Interviewer: Which surface of RelE, the Leptospira toxin, does this small helical binder cover? The target reads: MKRIFIHLSDFDLFWKKAGLEDEELKKLQEFLLENPKYGPVIKGSNGIRKIRWKKKGIGKSGGVRVFYLDIEEFSVLFLITLLEKNDKENLSKKELVVLAELVTSLKELIQSKRVQHEKRK
And the starting binder reads: MKKSKKDQETANRVFLMFLRILLDMLMSGYDDNDLIEDIFDVLEKKMNKYNMPDEARELFREFKAVIFNYKKSKLRDLEEKLNKLDDKYFRRR

Computed backbone of the complex, before any changes:
């Protein structure tokens, strides 16, 4: 299977800050590859999905909310950001506007690539 | 066309997010050059449409130089510069 995970902003920093390790990141990635549409789409985001991910370990665990976007045409899944259990429940309106514009730009890129490929055939 | 201050701030952040996408693709060994070039085209369109900060424009030029001159040893330098711009414009408190 061919899919690249791209981490936006400081996703890896926030992942480590939440107490999650590389092995748990691999488990998240494997889950999302098998279940790319598991998380519901966030209203107003133009396709960004949210899932809850629980930390596993010896002590009591907090969860994180992972925000992601799967773009099958690029074979890319974006790990956008995360919020810890005690953070705000959802992304702010300003964050959503930026992310929605990013998704719009990515979708325009996909549409342009499709037209270019069809004309070359 | 003139854009509002809110639209300009959104465009600045999206521009830096696309640079992050390029960096991650290059550091992970992604080899679809057509997609890389398409992302450069998006970035150039955004620079032409919006008044990007000078430091973001300069970083874009450095990305182009590193990528088209195959100087992968400079990717860590690009990462550091991008991290500084992200801190200035994106830092989550």
């Amino acid at each position: 299977m061919k899919r690249i995970f791209i981490h936006l902003s400081d996703f890896d920093l926030f992942w480590k800050k939440a107490g999650l390790e590389d092995e748990e990141l691999k488990k998240l990635q494997e889950f999302l590859l098998e279940n790319p549409k598991y998380g519901p789409v966030i209203k107003g985001s133009n396709g960004i999905r949210k899932i809850r991910w629980k930390k596993k370990g010896i002590g009591k665990s907090g969860g994180v909310r992972v925000f992601y976007l799967d773009i099958e045409e690029f074979s890319v899944l974006f790990l956008i950001t995360l919020l810890e259990k005690n953070d705000k429940e959802n992304l702010s309106k300003k964050e959503l506007v930026v992310l929605a514009e990013l998704v719009t730009s990515l979708k325009e890129l996909i549409q342009s690539k499709r037209v270019q490929h069809e004309k070359r055939k | 066309m003139k854009k509002s201050k809110k639209d300009q701030e959104t465009a600045n952040r999206v521009f830096l997010m696309f640079l992050r996408i390029l960096l991650d693709m290059l550091m992970s060994g992604y080899d679809d050059n057509d997609l890389i070039e398409d992302i450069f085209d998006v970035l150039e369109k955004k620079m032409n449409k919006y008044n990007m900060p000078d430091e973001a424009r300069e970083l874009f030029r450095e990305f182009k130089a590193v990528i088209f001159n195959y100087k992968k040893s400079k990717l860590r330098d690009l990462e550091e510069k991008l991290n500084k711009l992200d801190d200035k414009y994106f830092r989550r408190r």

Designer: It covers a greasy strip with a charged rim. On the target, Val98, Leu99, Leu102, Leu106 and Leu109 line a helix; Ile4, Ile6 and Phe78 sit on neighbouring strands. Glu95, Glu101, Ser105 and Lys113 add charge and polarity. The binder lays its first helix along this strip, its second helix near Phe74 and Leu109, and its C-terminal tail by Phe14. All of this is computed, not measured: the complexes are predicted, and binding is judged from how convincing their interfaces look.

Interviewer: Start with I21L. What does the old residue do?

Designer: The binder's Ile21, on helix 1, rests against target Ile6, Leu8 and Phe78. With leucine, the mutant is predicted to bind worse, so the start remains the best design so far. The model no longer places the binder confidently, so new contacts can't be read. Leucine is equally greasy, so its different branching may fit less well, but that is a guess.

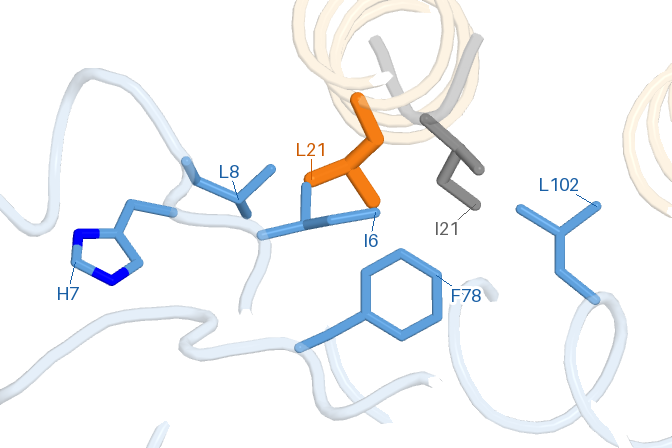
I21L, with the old side chain in gray, the new one in orange and target residues Ile6, His7, Leu8, Phe78 and Leu102 in blue. Here and below, any dashes link polar atoms that lie close in one sampled model; the text follows the consensus of the predictions, so the two can differ.

Interviewer: Next, T10W + L35Y, two larger aromatic residues.

Designer: Thr10 on helix 1 touches target Val98 and Glu101; Leu35 on helix 2 covers Phe74. Computed binding goes down, and the start is kept. Again the pose is uncertain. The added bulk may be hard to accommodate, though the pair can't say which edit hurts.

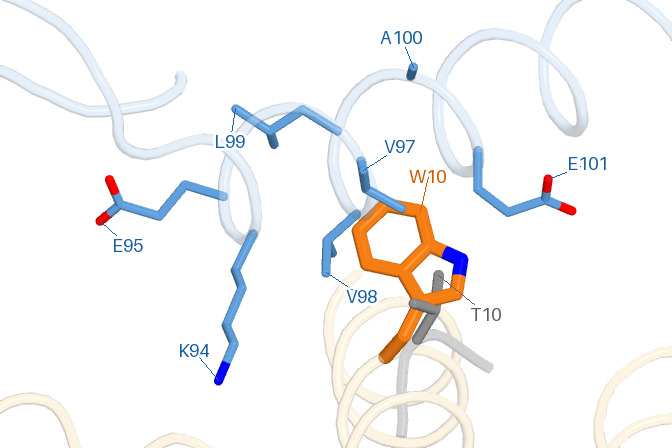
T10W laid onto the earlier design's pose, near target residues Lys94 to Glu101.

Interviewer: And R92S, in the tail?

Designer: Arg92 lies against target Phe14 and hydrogen-bonds to Thr81 and to the backbone of Leu82. That looks like a lot to lose, yet the mutant ranks about level with the start, which stays in place. Ser92 makes no lasting contact with the target. Apparently the arginine's contacts aren't essential to the prediction.

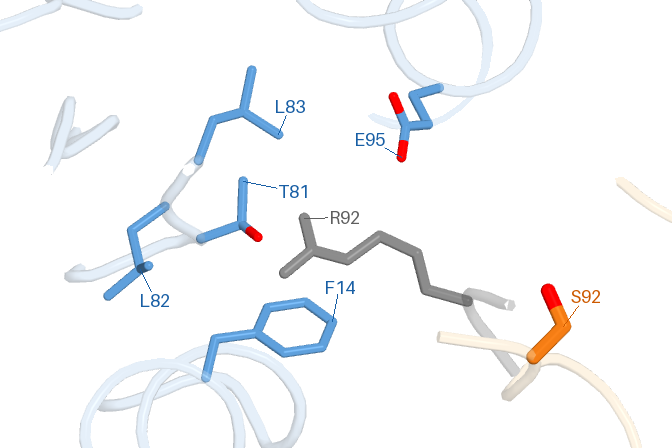
R92S, with target residues Phe14, Thr81, Leu82, Leu83 and Glu95.

Interviewer: Back to position 10, with T10M alone.

Designer: The same threonine, beside Val98 and Glu101, becomes a longer, greasier side chain. The mutant is expected to reduce affinity, and the start is retained. The model can't settle on a pose. Since this edit stands alone, it suggests that the extra length is unwelcome here.

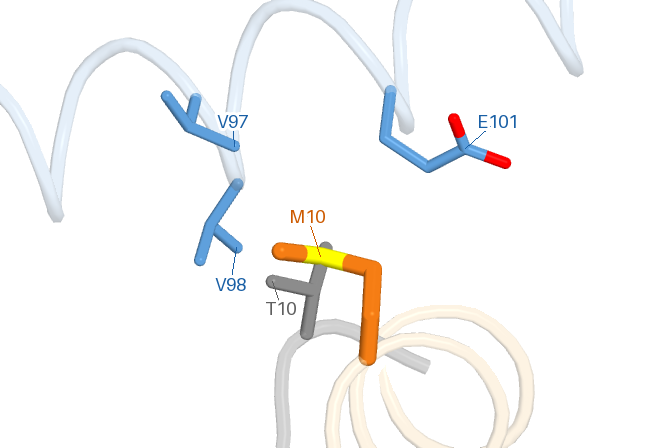
T10M, with target residues Val97, Val98 and Glu101.

Interviewer: What about K46A?

Designer: Lys46, on helix 2, hydrogen-bonds to target Ser105. Cut back to alanine, it is predicted to bind more weakly, and the start carries on. The pose is no longer confident. Alanine can't make that side-chain hydrogen bond, which probably contributes.

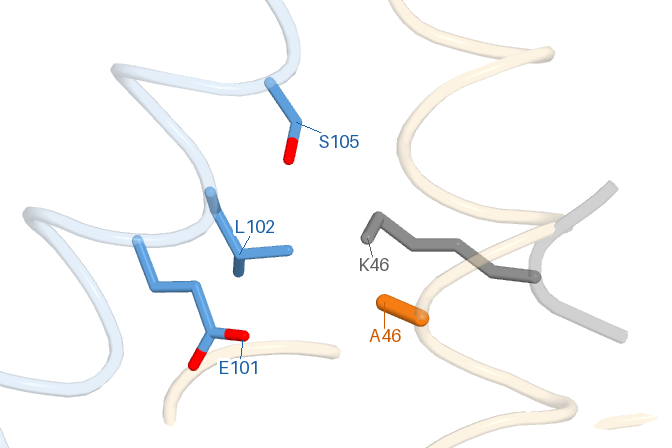
K46A, with target residues Glu101, Leu102 and Ser105.

Interviewer: Now D24N + K72E.

Designer: Asp24 on helix 1 touches Ile6 and hydrogen-bonds to the backbone of target His7. Lys72, on helix 4, has no lasting target contact. This mutant ranks far better and becomes the best design so far. Asn24 keeps both of Asp24's contacts, and Glu72 still touches nothing on the target. The contacts don't explain the gain, and the edits can't be separated.

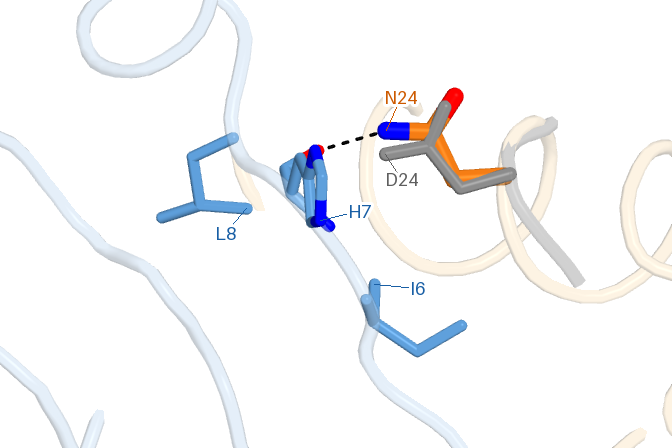
D24N, with target residues Ile6, His7 and Leu8.

Interviewer: On that background, R13K + R92K?

Designer: Arg13 lies on target Val98. Arg92 has already lost its target contacts in this design. Computed binding goes up, so both lysines are carried forward. Lys13 still covers Val98, although it sits near the like-charged Lys94, and Lys92 touches nothing. The visible gain is next door: the binder's Arg93 now meets Phe14, pairs with Glu95, and hydrogen-bonds to Lys17 through its own backbone. That opposite-charge pair may help, but neither edit can claim the credit.

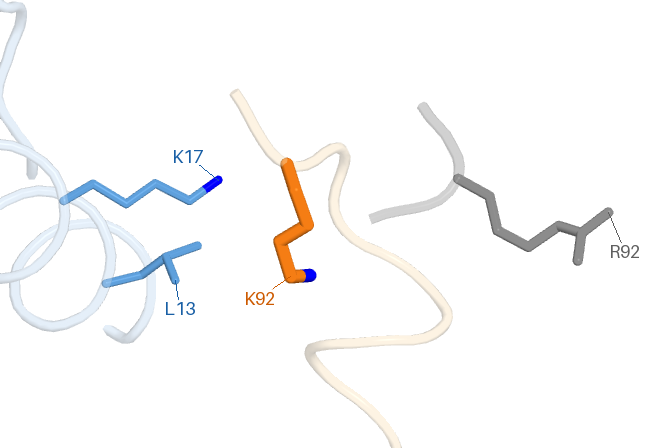
R92K, with the old binder laid onto the new pose, and target residues Leu13 and Lys17.

Interviewer: Then E9G + D32Q, which removes two acids.

Designer: Glu9 only brushes target Lys94, while Asp32, in a loop, forms a salt bridge with Lys113. The mutant is predicted to bind worse and is dropped. Neither new residue holds a contact. Neutral glutamine can't replace the charge pair with Lys113, a plausible cost, but glycine can also loosen a helix, so the blame is shared.

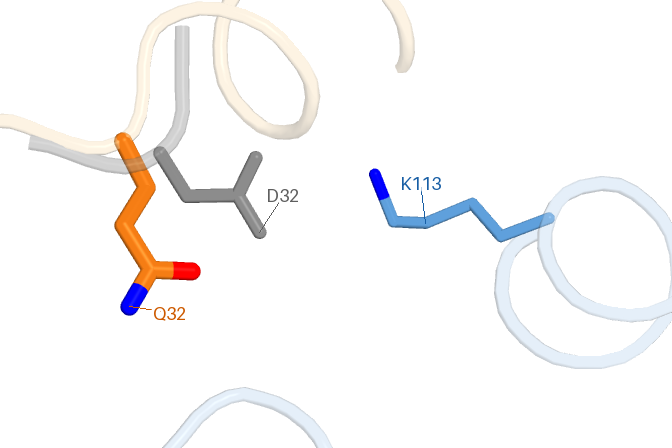
D32Q, with target residue Lys113.

Interviewer: D86E only lengthens an acid. Does that matter?

Designer: Asp86, on helix 4, hydrogen-bonds to target Ser9. With glutamate there, the mutant is predicted to bind more tightly and becomes the best design so far. Glu86 makes the same hydrogen bond, so the contact list doesn't show why. The extra reach may make it easier to hold.

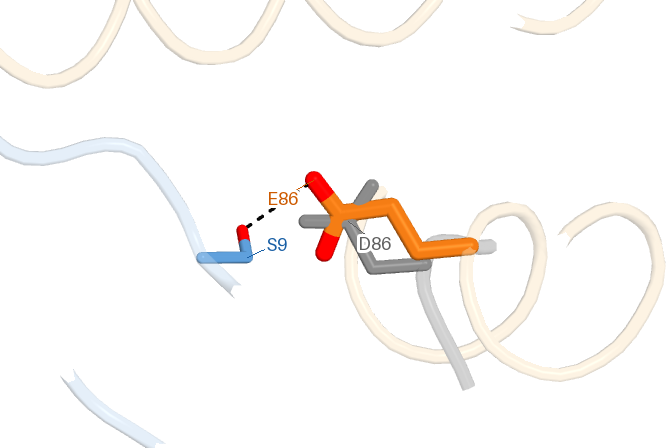
D86E, with target residue Ser9.

Interviewer: What if you put the aspartate back while lengthening the other acid: D32E + E86D?

Designer: Asp32 pairs with Lys113 and Glu86 with Ser9. The mutant ranks far worse, so the previous design stays. Both contacts vanish, as do Arg20's hydrogen bond to Ser9 and Arg93's salt bridge with Glu95. Losing that much polar pairing fits the drop, but the two edits can't be told apart.

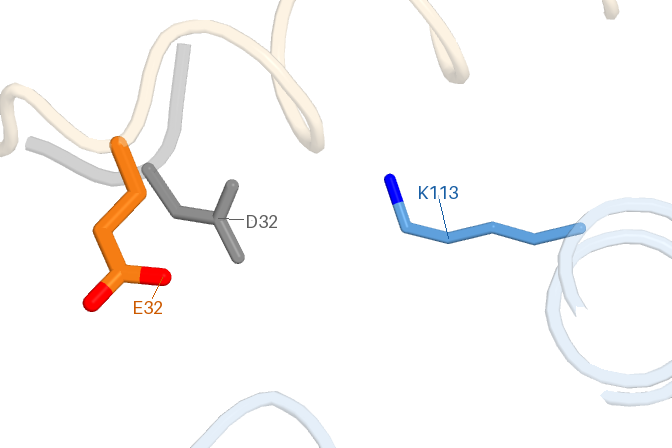
D32E, with target residue Lys113.

Interviewer: Into the greasy center, then: M17I.

Designer: Met17 on helix 1 spans target Val98, Leu99 and Leu102. Isoleucine brings a large fall in computed binding, and methionine is kept. Ile17 reaches Leu8 and Leu102 but leaves Val98 and Leu99. Arg20 also trades its hydrogen bond to Ser9 for looser contact, and Asp32 loses Lys113. The shorter, branched side chain probably covers less of the strip.

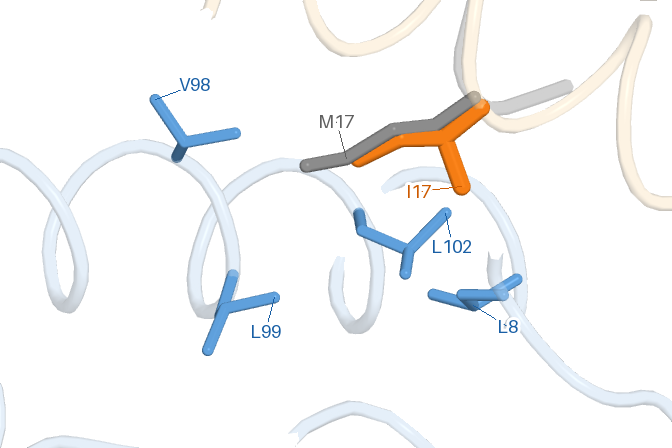
M17I, with target residues Leu8, Val98, Leu99 and Leu102.

Interviewer: R20I + L35E swaps a charge for grease and grease for a charge.

Designer: Arg20 covers target Leu8 and hydrogen-bonds to Ser9; Leu35 sits on Phe74 and Leu109. The mutant is predicted to bind far more weakly and goes no further. No confident pose remains to read. Isoleucine can't make Arg20's hydrogen bond, and glutamate puts charge against grease. Either could hurt.

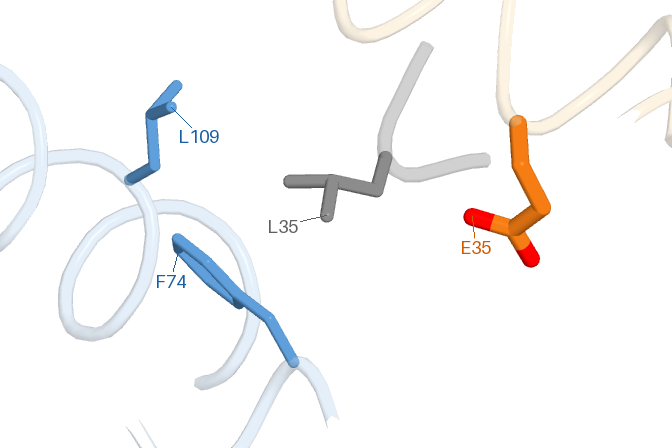
L35E laid onto the earlier design's pose, with target residues Phe74 and Leu109.

Interviewer: M25F offers more surface. Does it help?

Designer: Met25, on helix 1, touches only Ile6. Phenylalanine is expected to reduce affinity, so methionine stays. Yet Phe25 reaches Ile4, Ile6 and Val76, and Lys92 gains a salt bridge with target Asp10. Against that, Arg93 loses Glu95. The added contact evidently doesn't make up for whatever the larger ring disturbs.

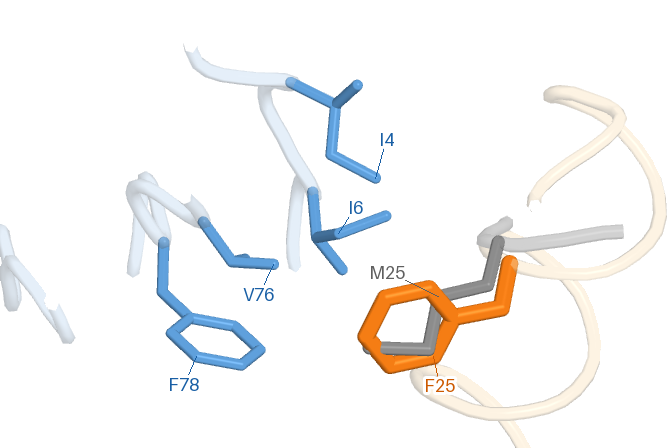
M25F, with target residues Ile4, Ile6, Val76 and Phe78.

Interviewer: F18I + R93H?

Designer: Phe18 covers target Leu102, Ser105 and Leu106. Arg93 touches Phe14 and Leu83, hydrogen-bonds to Thr81 and to the backbone of Leu82, and pairs with Glu95. Computed binding goes down, and neither edit is kept. Ile18 holds only Leu102, and His93 holds nothing. Both replacements are smaller and give up contact, so the loss can't be divided.

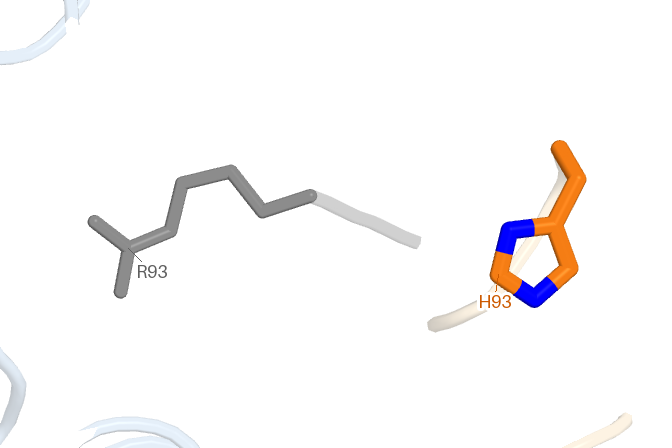
R93H, with the old binder laid onto the new pose and no target residue close enough to be drawn.

Interviewer: M17S + L35W shrinks one side chain and enlarges another.

Designer: Met17 spans Val98, Leu99 and Leu102; Leu35 covers Phe74 and Leu109. The mutant ranks worse, and the best design so far is unchanged. Trp35 adds Ile110 and Lys113 to its contacts, but Ser17 keeps only Leu102, and Ile21 slips off Ile6. Small, polar serine is a poor filler for a greasy strip, which may outweigh the tryptophan's gains.

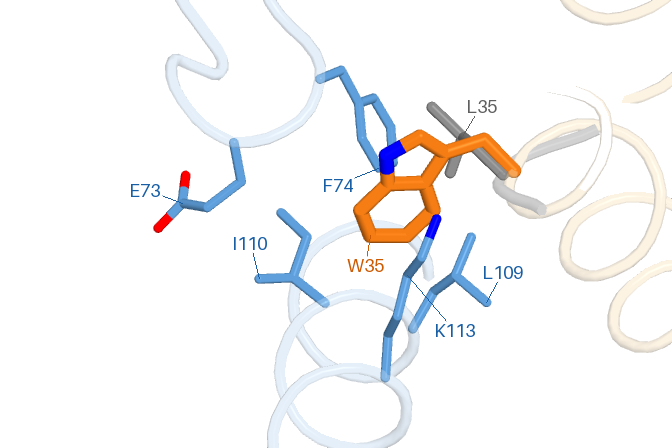
L35W, with target residues Glu73, Phe74, Leu109, Ile110 and Lys113.

Interviewer: Two quieter swaps, L35I + V42L?

Designer: Leu35 touches Phe74 and Leu109, and Val42, also on helix 2, touches Leu109. This mutant is predicted to bind better and becomes the best design so far. Ile35 keeps Phe74 only, Leu42 still covers Leu109, and Met17 leaves Val98. The count of contacts doesn't explain the gain. Both positions stay greasy, and the credit is joint.

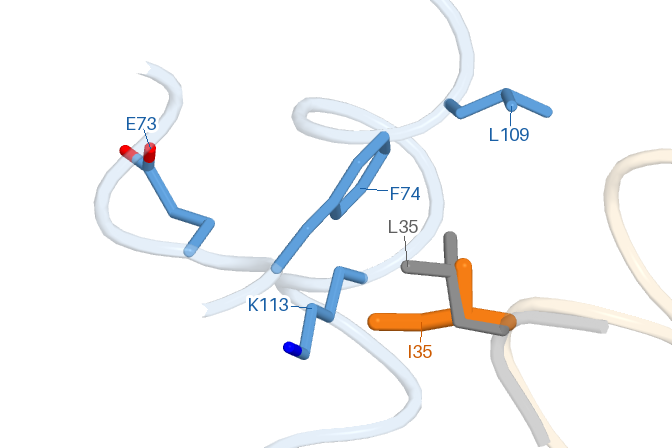
L35I, with target residues Glu73, Phe74, Leu109 and Lys113.

Interviewer: And M17Y + K45R?

Designer: Met17 now touches only Leu102, and Lys45 doesn't touch the target. The mutant ranks about the same, so it isn't adopted. Tyr17 reaches Leu8, Val98, Leu99 and Leu102, but Arg20 loses its hydrogen bond to Ser9 and Lys46 its salt bridge with Glu101. Wider aromatic contact may be offset by those polar losses.

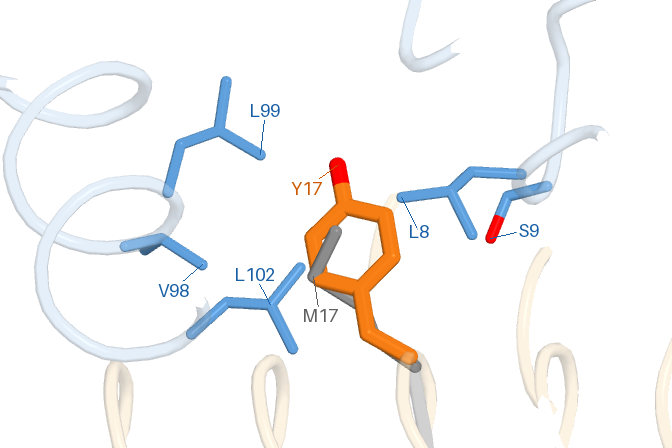
M17Y, with target residues Leu8, Ser9, Val98, Leu99 and Leu102.

Interviewer: So which design comes out on top?

Designer: The one carrying R13K + D24N + L35I + V42L + K72E + D86E + R92K. It ranks far better than the start, with a confident predicted interface: MKKSKKDQETANKVFLMFLRILLNMLMSGYDDNDIIEDIFDLLEKKMNKYNMPDEARELFREFKAVIFNYKESKLRDLEEKLNKLEDKYFRKR

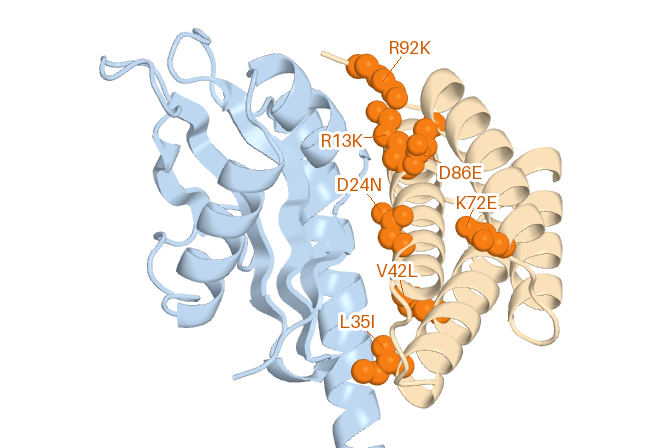
The whole final complex, with the target in pale blue, the binder in pale orange and the side chains that differ from the start as orange spheres.

Interviewer: What does this target want from a binder?

Designer: The predictions favor a greasy first helix that fits without crowding. Keep Ile21 and Met25, since leucine and phenylalanine there rank worse. At 17, favor a long side chain: isoleucine does badly alone, serine fails in a pair, and tyrosine, also paired, merely holds level. Keep position 10 small. Phe18 looks useful, though it was tested only alongside a change at 93.

On helix 2, keep 35 and 42 greasy and modest in size. Tyrosine, glutamate and tryptophan at 35 all appear in losing pairs, isoleucine in a winning one. Keep Lys46 for Ser105 and Glu101.

Around the rim, polar partners matter: Asn24 for the backbone of His7, Glu86 for Ser9, and probably Arg20 for Ser9 and Arg93 for Glu95. Position 92 is forgiving. Asp32's pairing with Lys113 is less certain: both edits there came in losing pairs, yet the final interface does without that contact. Above all, avoid judging an edit by added contact alone; Phe25 touches more and still ranks worse.